Student: The target is a DNA-binding HxlR family transcriptional regulator from Bacteroidota, with this sequence: MKVIKDENLPDKEACAGSLKNVIDALYVLNGKWKLALILSLVQSSKRFNEIQQELTGISAKVLAKELKDLELNDFIKRNVYPTTPVSIIYEATGYSRTLKNVLGELSAWGEQHREKVKQSMRKQS
The starting binder, a 65-residue minibinder and the first working design, is: SNAKLIDEYYSRASGLRSFFSSSLQFLEEYGDQGDPEIREIKSGLRDMISTLSDFLEFLERKRAQ

Structure prediction before any mutation:
């Protein structure tokens, strides 16, 4: 008979390593503004000033840095159109549109993982 | 349409923050506080909890409109 805390539970070291890997994978999204910025651009493509107005309190210097970081990580695109004057439009990539599902899967997985780690530690005490 | 998307992000981000908060509390209570890897994991959890809290505040403002 296999109980809830039987041999099918993952190693405590593997569980802790998995949590660290999740945190590391999400670190690129760390900070006050990146998630809000991604959601803003998932909702619609926008110019710099439009983004700044929506994200109340962000400075232009911080917004420029956040947009550059997100572009380098392929969460957004910066489109430059040769109009007069030049038009710059920011938009979310297909990669960033899946973030909603990633957060959901991580939340569900994390609840199951945390419960397994707690059970494994009780067995060793 | 955007209201549904905001609600979906809110639910998922809220659940993930709850998971990270519980994990941090567990490590504070049962983790080896002298282990550098445990300290690193705790620091990462605090950063992610803060990040998700800021995002949830943004979503709450969007929902109030």
């Amino acid at each position: 008979m296999k109980v809830i805390k039987d041999e099918n539970l993952p190693d405590k070291e593997a569980c802790a390593g998995s949590l660290k890997n999740v945190i590391d994978a999400l670190y690129v999204l760390n900070g006050k503004w990146k998630l809000a910025l991604i959601l803003s651009l998932v909702q619609s493509s926008k110019r710099f000033n439009e983004i700044q107005q929506e994200l109340t309190g962000i400075s232009a210097k911080v917004l420029a840095k956040e947009l550059k970081d997100l572009e380098l990580n392929d969460f957004i695109k910066r489109n430059v159109y040769p109009t007069t004057p030049v038009s710059i439009i920011y938009e979310a990539t297909g990669y960033s549109r899946t973030l909603k599902n990633v957060l959901g899967e991580l939340s569900a997985w994390g609840e199951q993982h945390r419960e397994k780690v707690k059970q494994s530690m009780r067995k060793q005490s | 349409s955007n209201a549904k998307l905001i609600d979906e992000y809110y639910s998922r981000a809220s659940g993930l923050r709850s998971f990270f908060s519980s994990s941090l509390q567990f490590l504070e209570e049962y983790g080896d506080q002298g282990d550098p890897e445990i300290r690193e994991i705790k620091s990462g959890l605090r950063d992610m909890i803060s990040t998700l809290s800021d995002f949830l505040e943004f979503l709450e403002r969007k929902r109030a409109q």
The verdicts on binding here rest on how predicted structures of the interface score, so structures and outcomes alike are computed, not measured. Trial 1 is Phe58Met. Phe58 sits in the binder's second helix and packs against the target's Ala36 and Leu55. What does the change do?

Tutor: It is predicted to be very harmful, so the working design keeps Phe58. With methionine, the model finds no reliable placement for the side chain, so there are no new contacts to read. Both residues are hydrophobic, so greasiness alone is probably not enough here; the aromatic ring seems to matter.

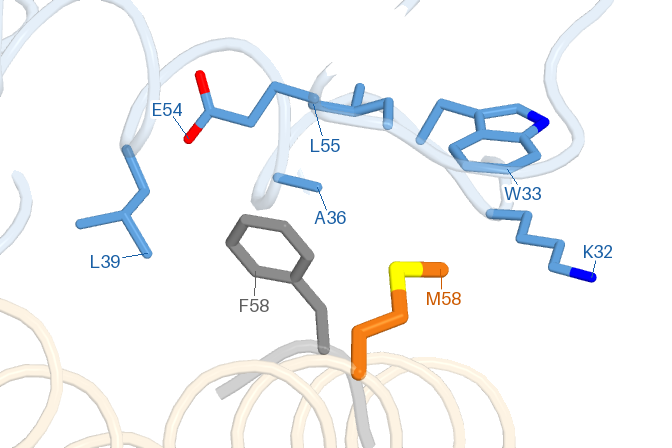
Close-up of Phe58Met, with the old side chain in gray, the new one in orange and the target's Lys32, Trp33, Ala36, Leu39, Glu54 and Leu55 in blue. The close-ups each come from a single predicted structure, whose polar contacts are dashed; the discussion ignores those that don't recur across predictions.

Student: Trial 2 is Leu52Ala, also in helix 2. Leu52 only grazes the target's Leu35. Does trimming it matter?

Tutor: Yes, the change is predicted to be harmful, though less severely than the one before, and Leu52 stays. The alanine version gives no trustworthy pose. Alanine offers much less hydrophobic surface, which may be the cause, but so slight a contact with Leu35 does not fully explain the result.

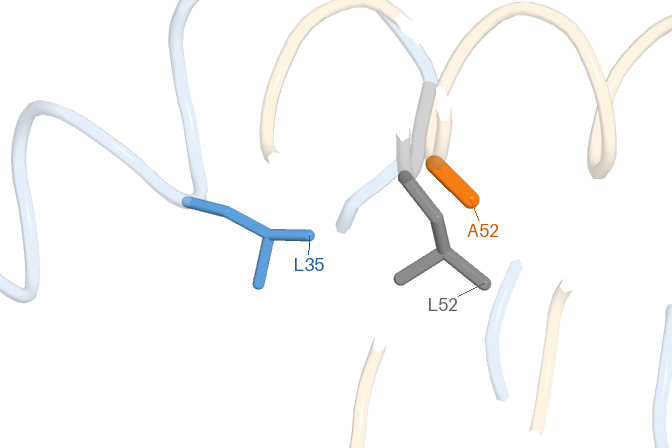
Close-up of Leu52Ala beside the target's Leu35.

Student: Trial 3 is Asp47Val. Asp47, in helix 2, has just a marginal contact with the target's Asn30. What happens when a charged residue there becomes a hydrophobic one?

Tutor: Harmful, according to the prediction, and the working design is unchanged. The model cannot place valine with confidence. A likely reason is the loss of the negative charge at a spot that faces a polar target residue.

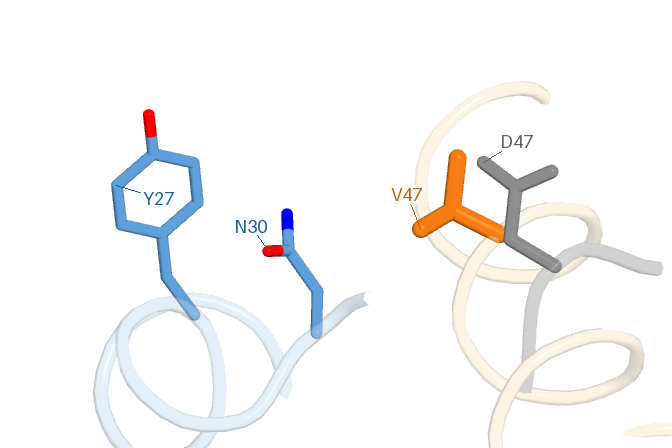
Close-up of Asp47Val near the target's Tyr27 and Asn30.

Student: Trial 4 moves to helix 1 with Tyr9Trp. Tyr9 packs on the target's Leu39, Leu99, Lys100 and Leu103. Is a larger aromatic residue tolerated?

Tutor: More than tolerated: the change is predicted to be helpful, and Trp9 joins the working design. Tryptophan packs on the same four target residues. Its larger aromatic surface probably covers that mostly hydrophobic patch better.

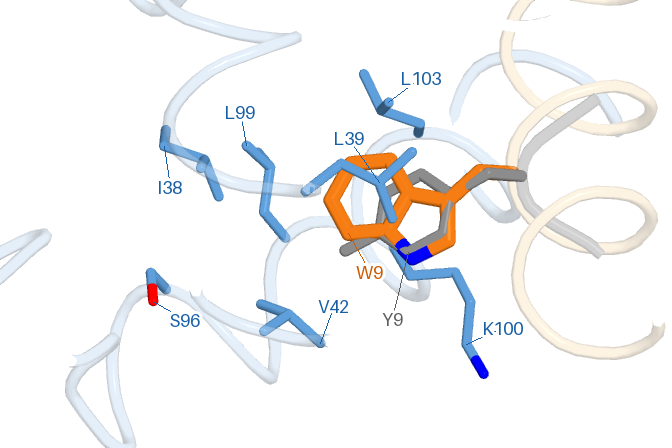
Close-up of Tyr9Trp against the target's Ile38, Leu39, Val42, Ser96, Leu99, Lys100 and Leu103.

Student: Trial 5 tests Gly44Lys on the design with Trp9. Gly44 is in helix 2 and has only a faint contact with the target's Ile23. What does a long, positively charged side chain do there?

Tutor: On this background, it is predicted to be very harmful, so Gly44 remains. No dependable pose comes out for Lys44. Glycine's single weak contact doesn't tell us why the penalty is so large.

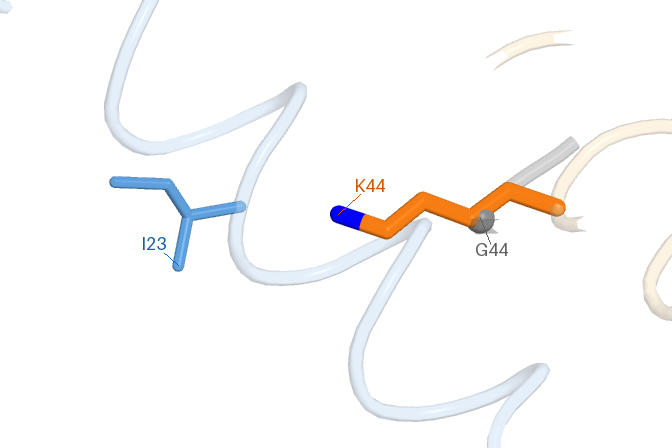
Close-up of Gly44Lys beside the target's Ile23.

Student: Trial 6 is Phe20Gln. Phe20, in helix 1, packs on the target's Val22 and Leu26. Could a polar side chain take its place?

Tutor: The prediction says no: the change is very harmful, and Phe20 stays. Glutamine has no confident position in the model. Its polar amide is probably a poor partner for valine and leucine, which favor a hydrophobic neighbor.

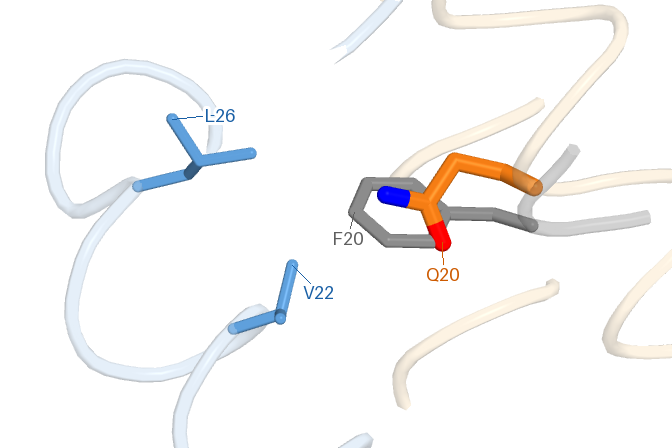
Close-up of Phe20Gln by the target's Val22 and Leu26.

Student: Trial 7 is Leu16Phe, again in helix 1. Leu16 packs on the target's Leu106 and Ser107, and its backbone hydrogen-bonds to Ser107. The new residue is still hydrophobic, so is the swap safe?

Tutor: It is predicted to be very harmful, and the working design keeps Leu16. The model does not settle on where Phe16 goes. Since hydrophobic character is kept, the larger size of phenylalanine is the likelier problem.

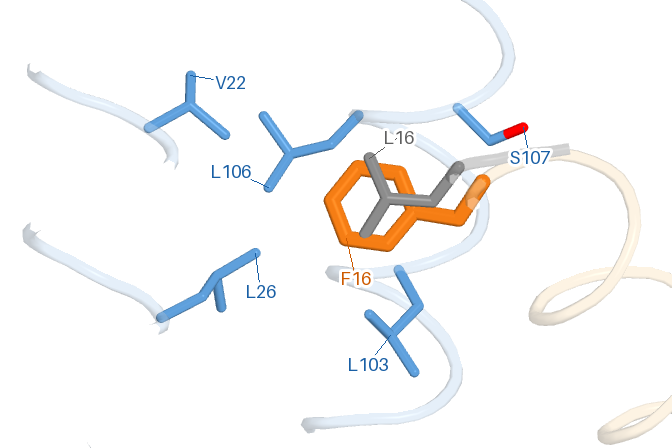
Close-up of Leu16Phe, with the target's Val22, Leu26, Leu103, Leu106 and Ser107.

Student: Trial 8 combines three changes, Ser11Asp/Phe26Tyr/Gly44Lys. In helix 1, Ser11 has no steady contact with the target, while Phe26 packs on the target's Lys12. In helix 2, Gly44 barely reaches the target's Ile23. How does the set do?

Tutor: Together, the three are predicted to be helpful, and all of them enter the working design. Asp11 still has no steady target contact, and Tyr26 now packs on the target's Val117. Lys44 packs on the target's Ile23 and Tyr27 and forms a salt bridge with Asp24. Elsewhere, binder Asp47 gains a hydrogen bond to and packing on Tyr27, and binder Met48 also packs on Tyr27. Two contacts disappear: binder Asn2 with the target's Gln43, and binder Ile41 with the target's Ala16.

The new charge pairing at Asp24 may contribute, but Gly44Lys alone was predicted to be very harmful in trial 5. The credit therefore belongs to the combination, and the contacts don't show how its parts depend on one another.

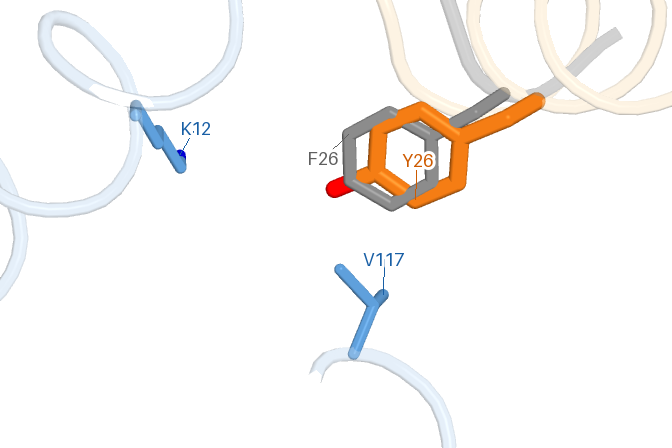
Close-up of Phe26Tyr near the target's Lys12 and Val117.

Student: Trial 9 is Asp47Gln. In the current working design, Asp47 hydrogen-bonds to the target's Tyr27 and packs on it. Glutamine is polar too, so can it stand in?

Tutor: It is predicted to be very harmful, and Asp47 stays. The model offers no reliable pose for Gln47. Neither glutamine here nor valine in trial 3 carries a negative charge, so that charge may be what this position needs.

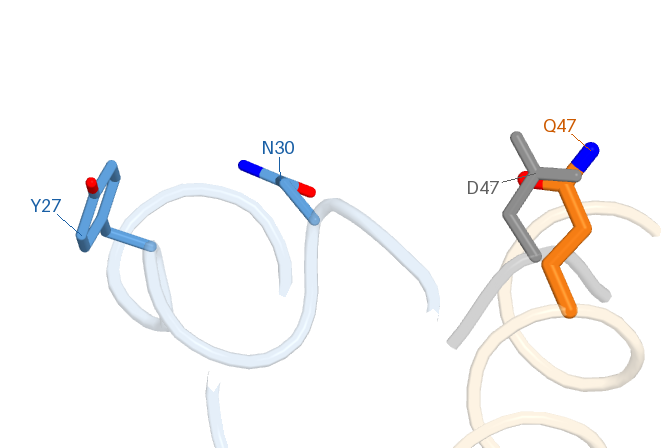
Close-up of Asp47Gln by the target's Tyr27 and Asn30.

Student: Trial 10 is Trp9Asp. Trp9 packs on the target's Leu39, Leu99, Lys100 and Leu103. Might an acid near Lys100 work?

Tutor: The change is predicted to be very harmful, so Trp9 is retained. Asp9 cannot be placed with confidence. Whatever Lys100 might offer, a small charged side chain is probably a bad match for the three leucines.

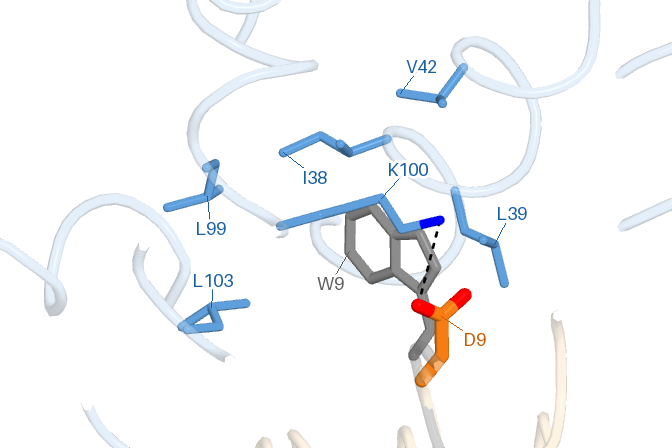
Close-up of Trp9Asp among the target's Ile38, Leu39, Val42, Leu99, Lys100 and Leu103.

Student: Trial 11 is Arg12Gly/Asp54Tyr/Phe55Tyr. In helix 1, Arg12's side chain hydrogen-bonds to the backbone of the target's Lys100 and packs on Lys100, Leu103 and Gly104. In helix 2, Asp54 packs on the target's Lys32, and Phe55 packs on Leu35, Ala36 and Leu39. What is the joint effect?

Tutor: The set is predicted to be harmful, and none of it is carried forward. Gly12 makes only slight contact with the target's Leu103, Gly104 and Ser107. Tyr54 still packs on Lys32, Tyr55 keeps all three of Phe55's partners, and binder Phe20 gains packing on the target's Ile23. The clearest loss is at position 12, but the three changes came together, so the harm can't be assigned to any one of them.

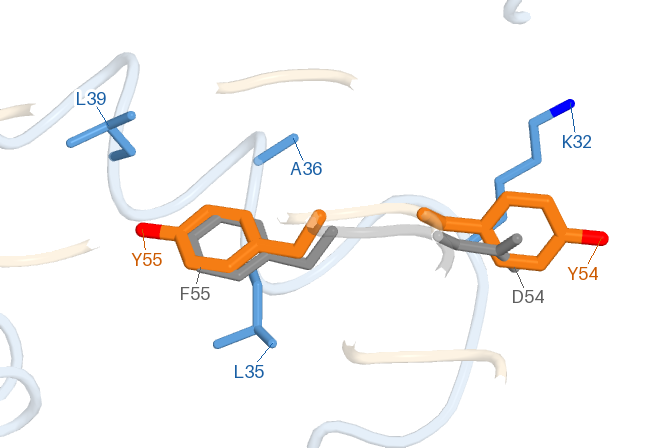
Close-up of Phe55Tyr and Asp54Tyr with the target's Lys32, Leu35, Ala36 and Leu39.

Student: Trial 12 is Trp9Val/Leu16Tyr/Met48Leu. Trp9 has the same four partners as before. Leu16, also in helix 1, now packs on the target's Leu103 and Leu106, and Met48 in helix 2 packs on Leu26, Tyr27 and Asn30. How does this set fare?

Tutor: Very harmful, by the prediction, so the working design stands. None of the three new side chains has a trustworthy pose. Losing the large aromatic at position 9 may be part of it, but nothing here separates the three effects.

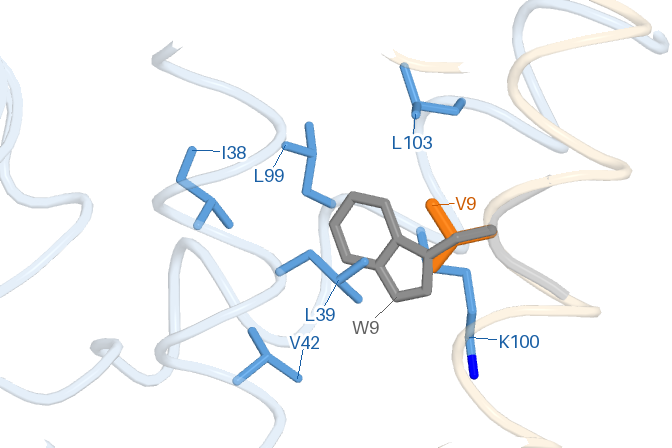
Close-up of Trp9Val, laid onto the earlier design's pose, with the target's Ile38, Leu39, Val42, Leu99, Lys100 and Leu103.

Student: Trial 13 is Lys44Ile. Lys44 in helix 2 packs on the target's Ile23 and Tyr27 and has its salt bridge with Asp24. Would a purely hydrophobic side chain do as well?

Tutor: It is predicted to be very harmful, and Lys44 stays. Ile44 gets no confident placement. Isoleucine could suit Ile23, but it has no charge to pair with Asp24, which is the probable weakness.

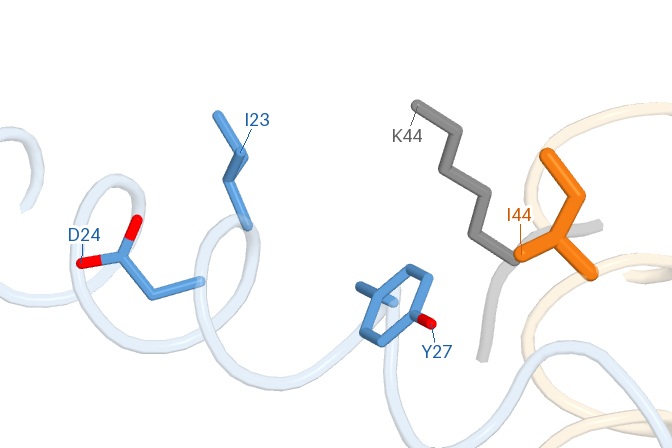
Close-up of Lys44Ile near the target's Ile23, Asp24 and Tyr27.

Student: Trial 14 is Lys44Ala, which starts from the same contacts with Ile23, Asp24 and Tyr27. What if the side chain is simply cut short?

Tutor: That too is predicted to be very harmful, so the lysine remains. Ala44 has only faint contact with the target's Ile23 and Tyr27, the salt bridge is gone, and binder Ile41 no longer packs on the target's Leu19. Alanine likely fails because it has neither the length nor the charge of lysine.

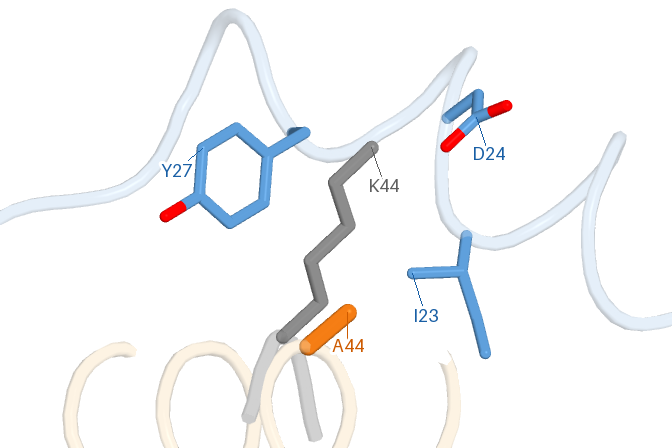
Close-up of Lys44Ala by the target's Ile23, Asp24 and Tyr27.

Student: Trial 15 is Lys44Glu, replacing the same lysine and its salt bridge with Asp24. This one keeps a charge but flips its sign. Does that work?

Tutor: The prediction is again very harmful, and Lys44 is kept. No reliable pose emerges for Glu44. Two negative charges, binder Glu44 and target Asp24, would be expected to repel each other.

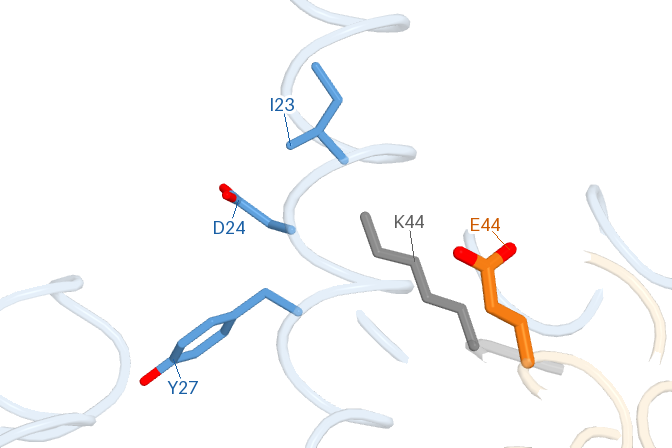
Close-up of Lys44Glu with the target's Ile23, Asp24 and Tyr27.

Student: Trial 16 is Arg12Pro in helix 1. Arg12 hydrogen-bonds to the backbone of the target's Lys100 and packs on Lys100, Leu103 and Gly104. What does proline do to that?

Tutor: The change is predicted to be helpful, and Pro12 enters the working design. Yet it packs only on the target's Leu103, and the hydrogen bond is lost. The contacts don't explain the gain, particularly as proline often disturbs a helix.

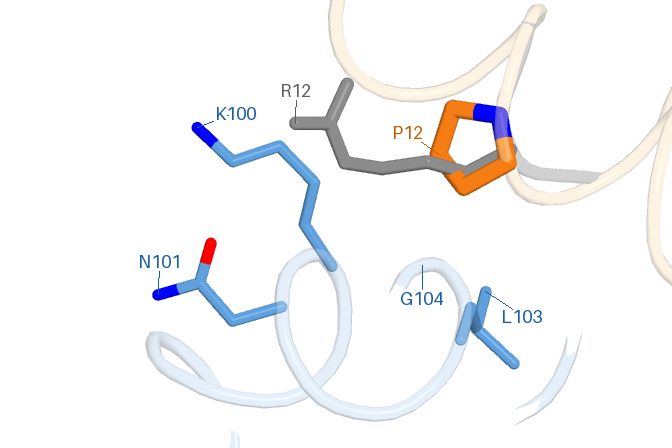
Close-up of Arg12Pro beside the target's Lys100, Asn101, Leu103 and Gly104.

Student: Which design is the best overall, then?

Tutor: The one that trial 16 produces. It carries Tyr9Trp, Ser11Asp, Arg12Pro, Phe26Tyr and Gly44Lys, and its predicted gain over the starting design is large. Its sequence is: SNAKLIDEWYDPASGLRSFFSSSLQYLEEYGDQGDPEIREIKSKLRDMISTLSDFLEFLERKRAQ

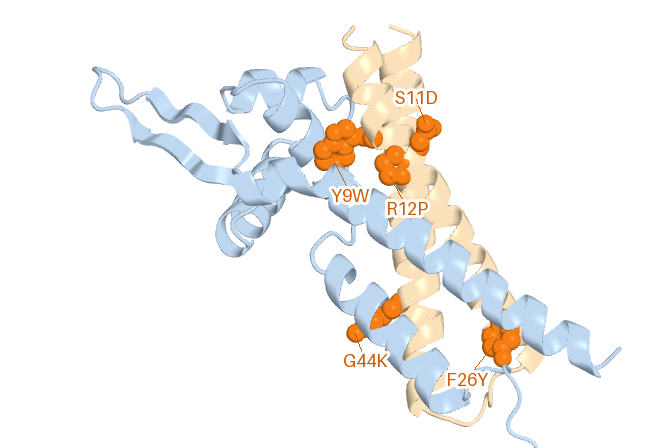
The whole final complex, with the target in pale blue, the binder in pale orange and the side chains that differ from the start as orange spheres.

Student: What does this target want from a binder?

Tutor: On helix 1, the predictions favor a large aromatic at position 9, tryptophan over tyrosine, against the target's Leu39, Leu99, Lys100 and Leu103; aspartate there is to be avoided. They favor phenylalanine over glutamine at 20, facing Val22 and Leu26, and leucine over the bulkier phenylalanine at 16. At 12, proline is preferred to arginine, for reasons that remain unclear.

On helix 2, they favor phenylalanine at 58, leucine at 52 and aspartate at 47, near Tyr27 and Asn30. At 44, lysine suits Ile23, Asp24 and Tyr27, while isoleucine, alanine and glutamate all do badly. That preference depends on context, since lysine looked very harmful before Ser11Asp and Phe26Tyr accompanied it.

Some questions stay open. The separate effects of Ser11Asp and Phe26Tyr are unknown, as are those of the changes at 48, 54 and 55. The salt bridges from binder Glu8 to target Lys100 and from binder Lys62 to target Glu54 are present in both the first and the final design, but no trial changes them. The broad lesson the predictions favor is to keep well-fitted hydrophobic side chains against the target's greasy patches, match charges at the edges, and avoid putting a polar residue, or one of the wrong size, into a hydrophobic contact.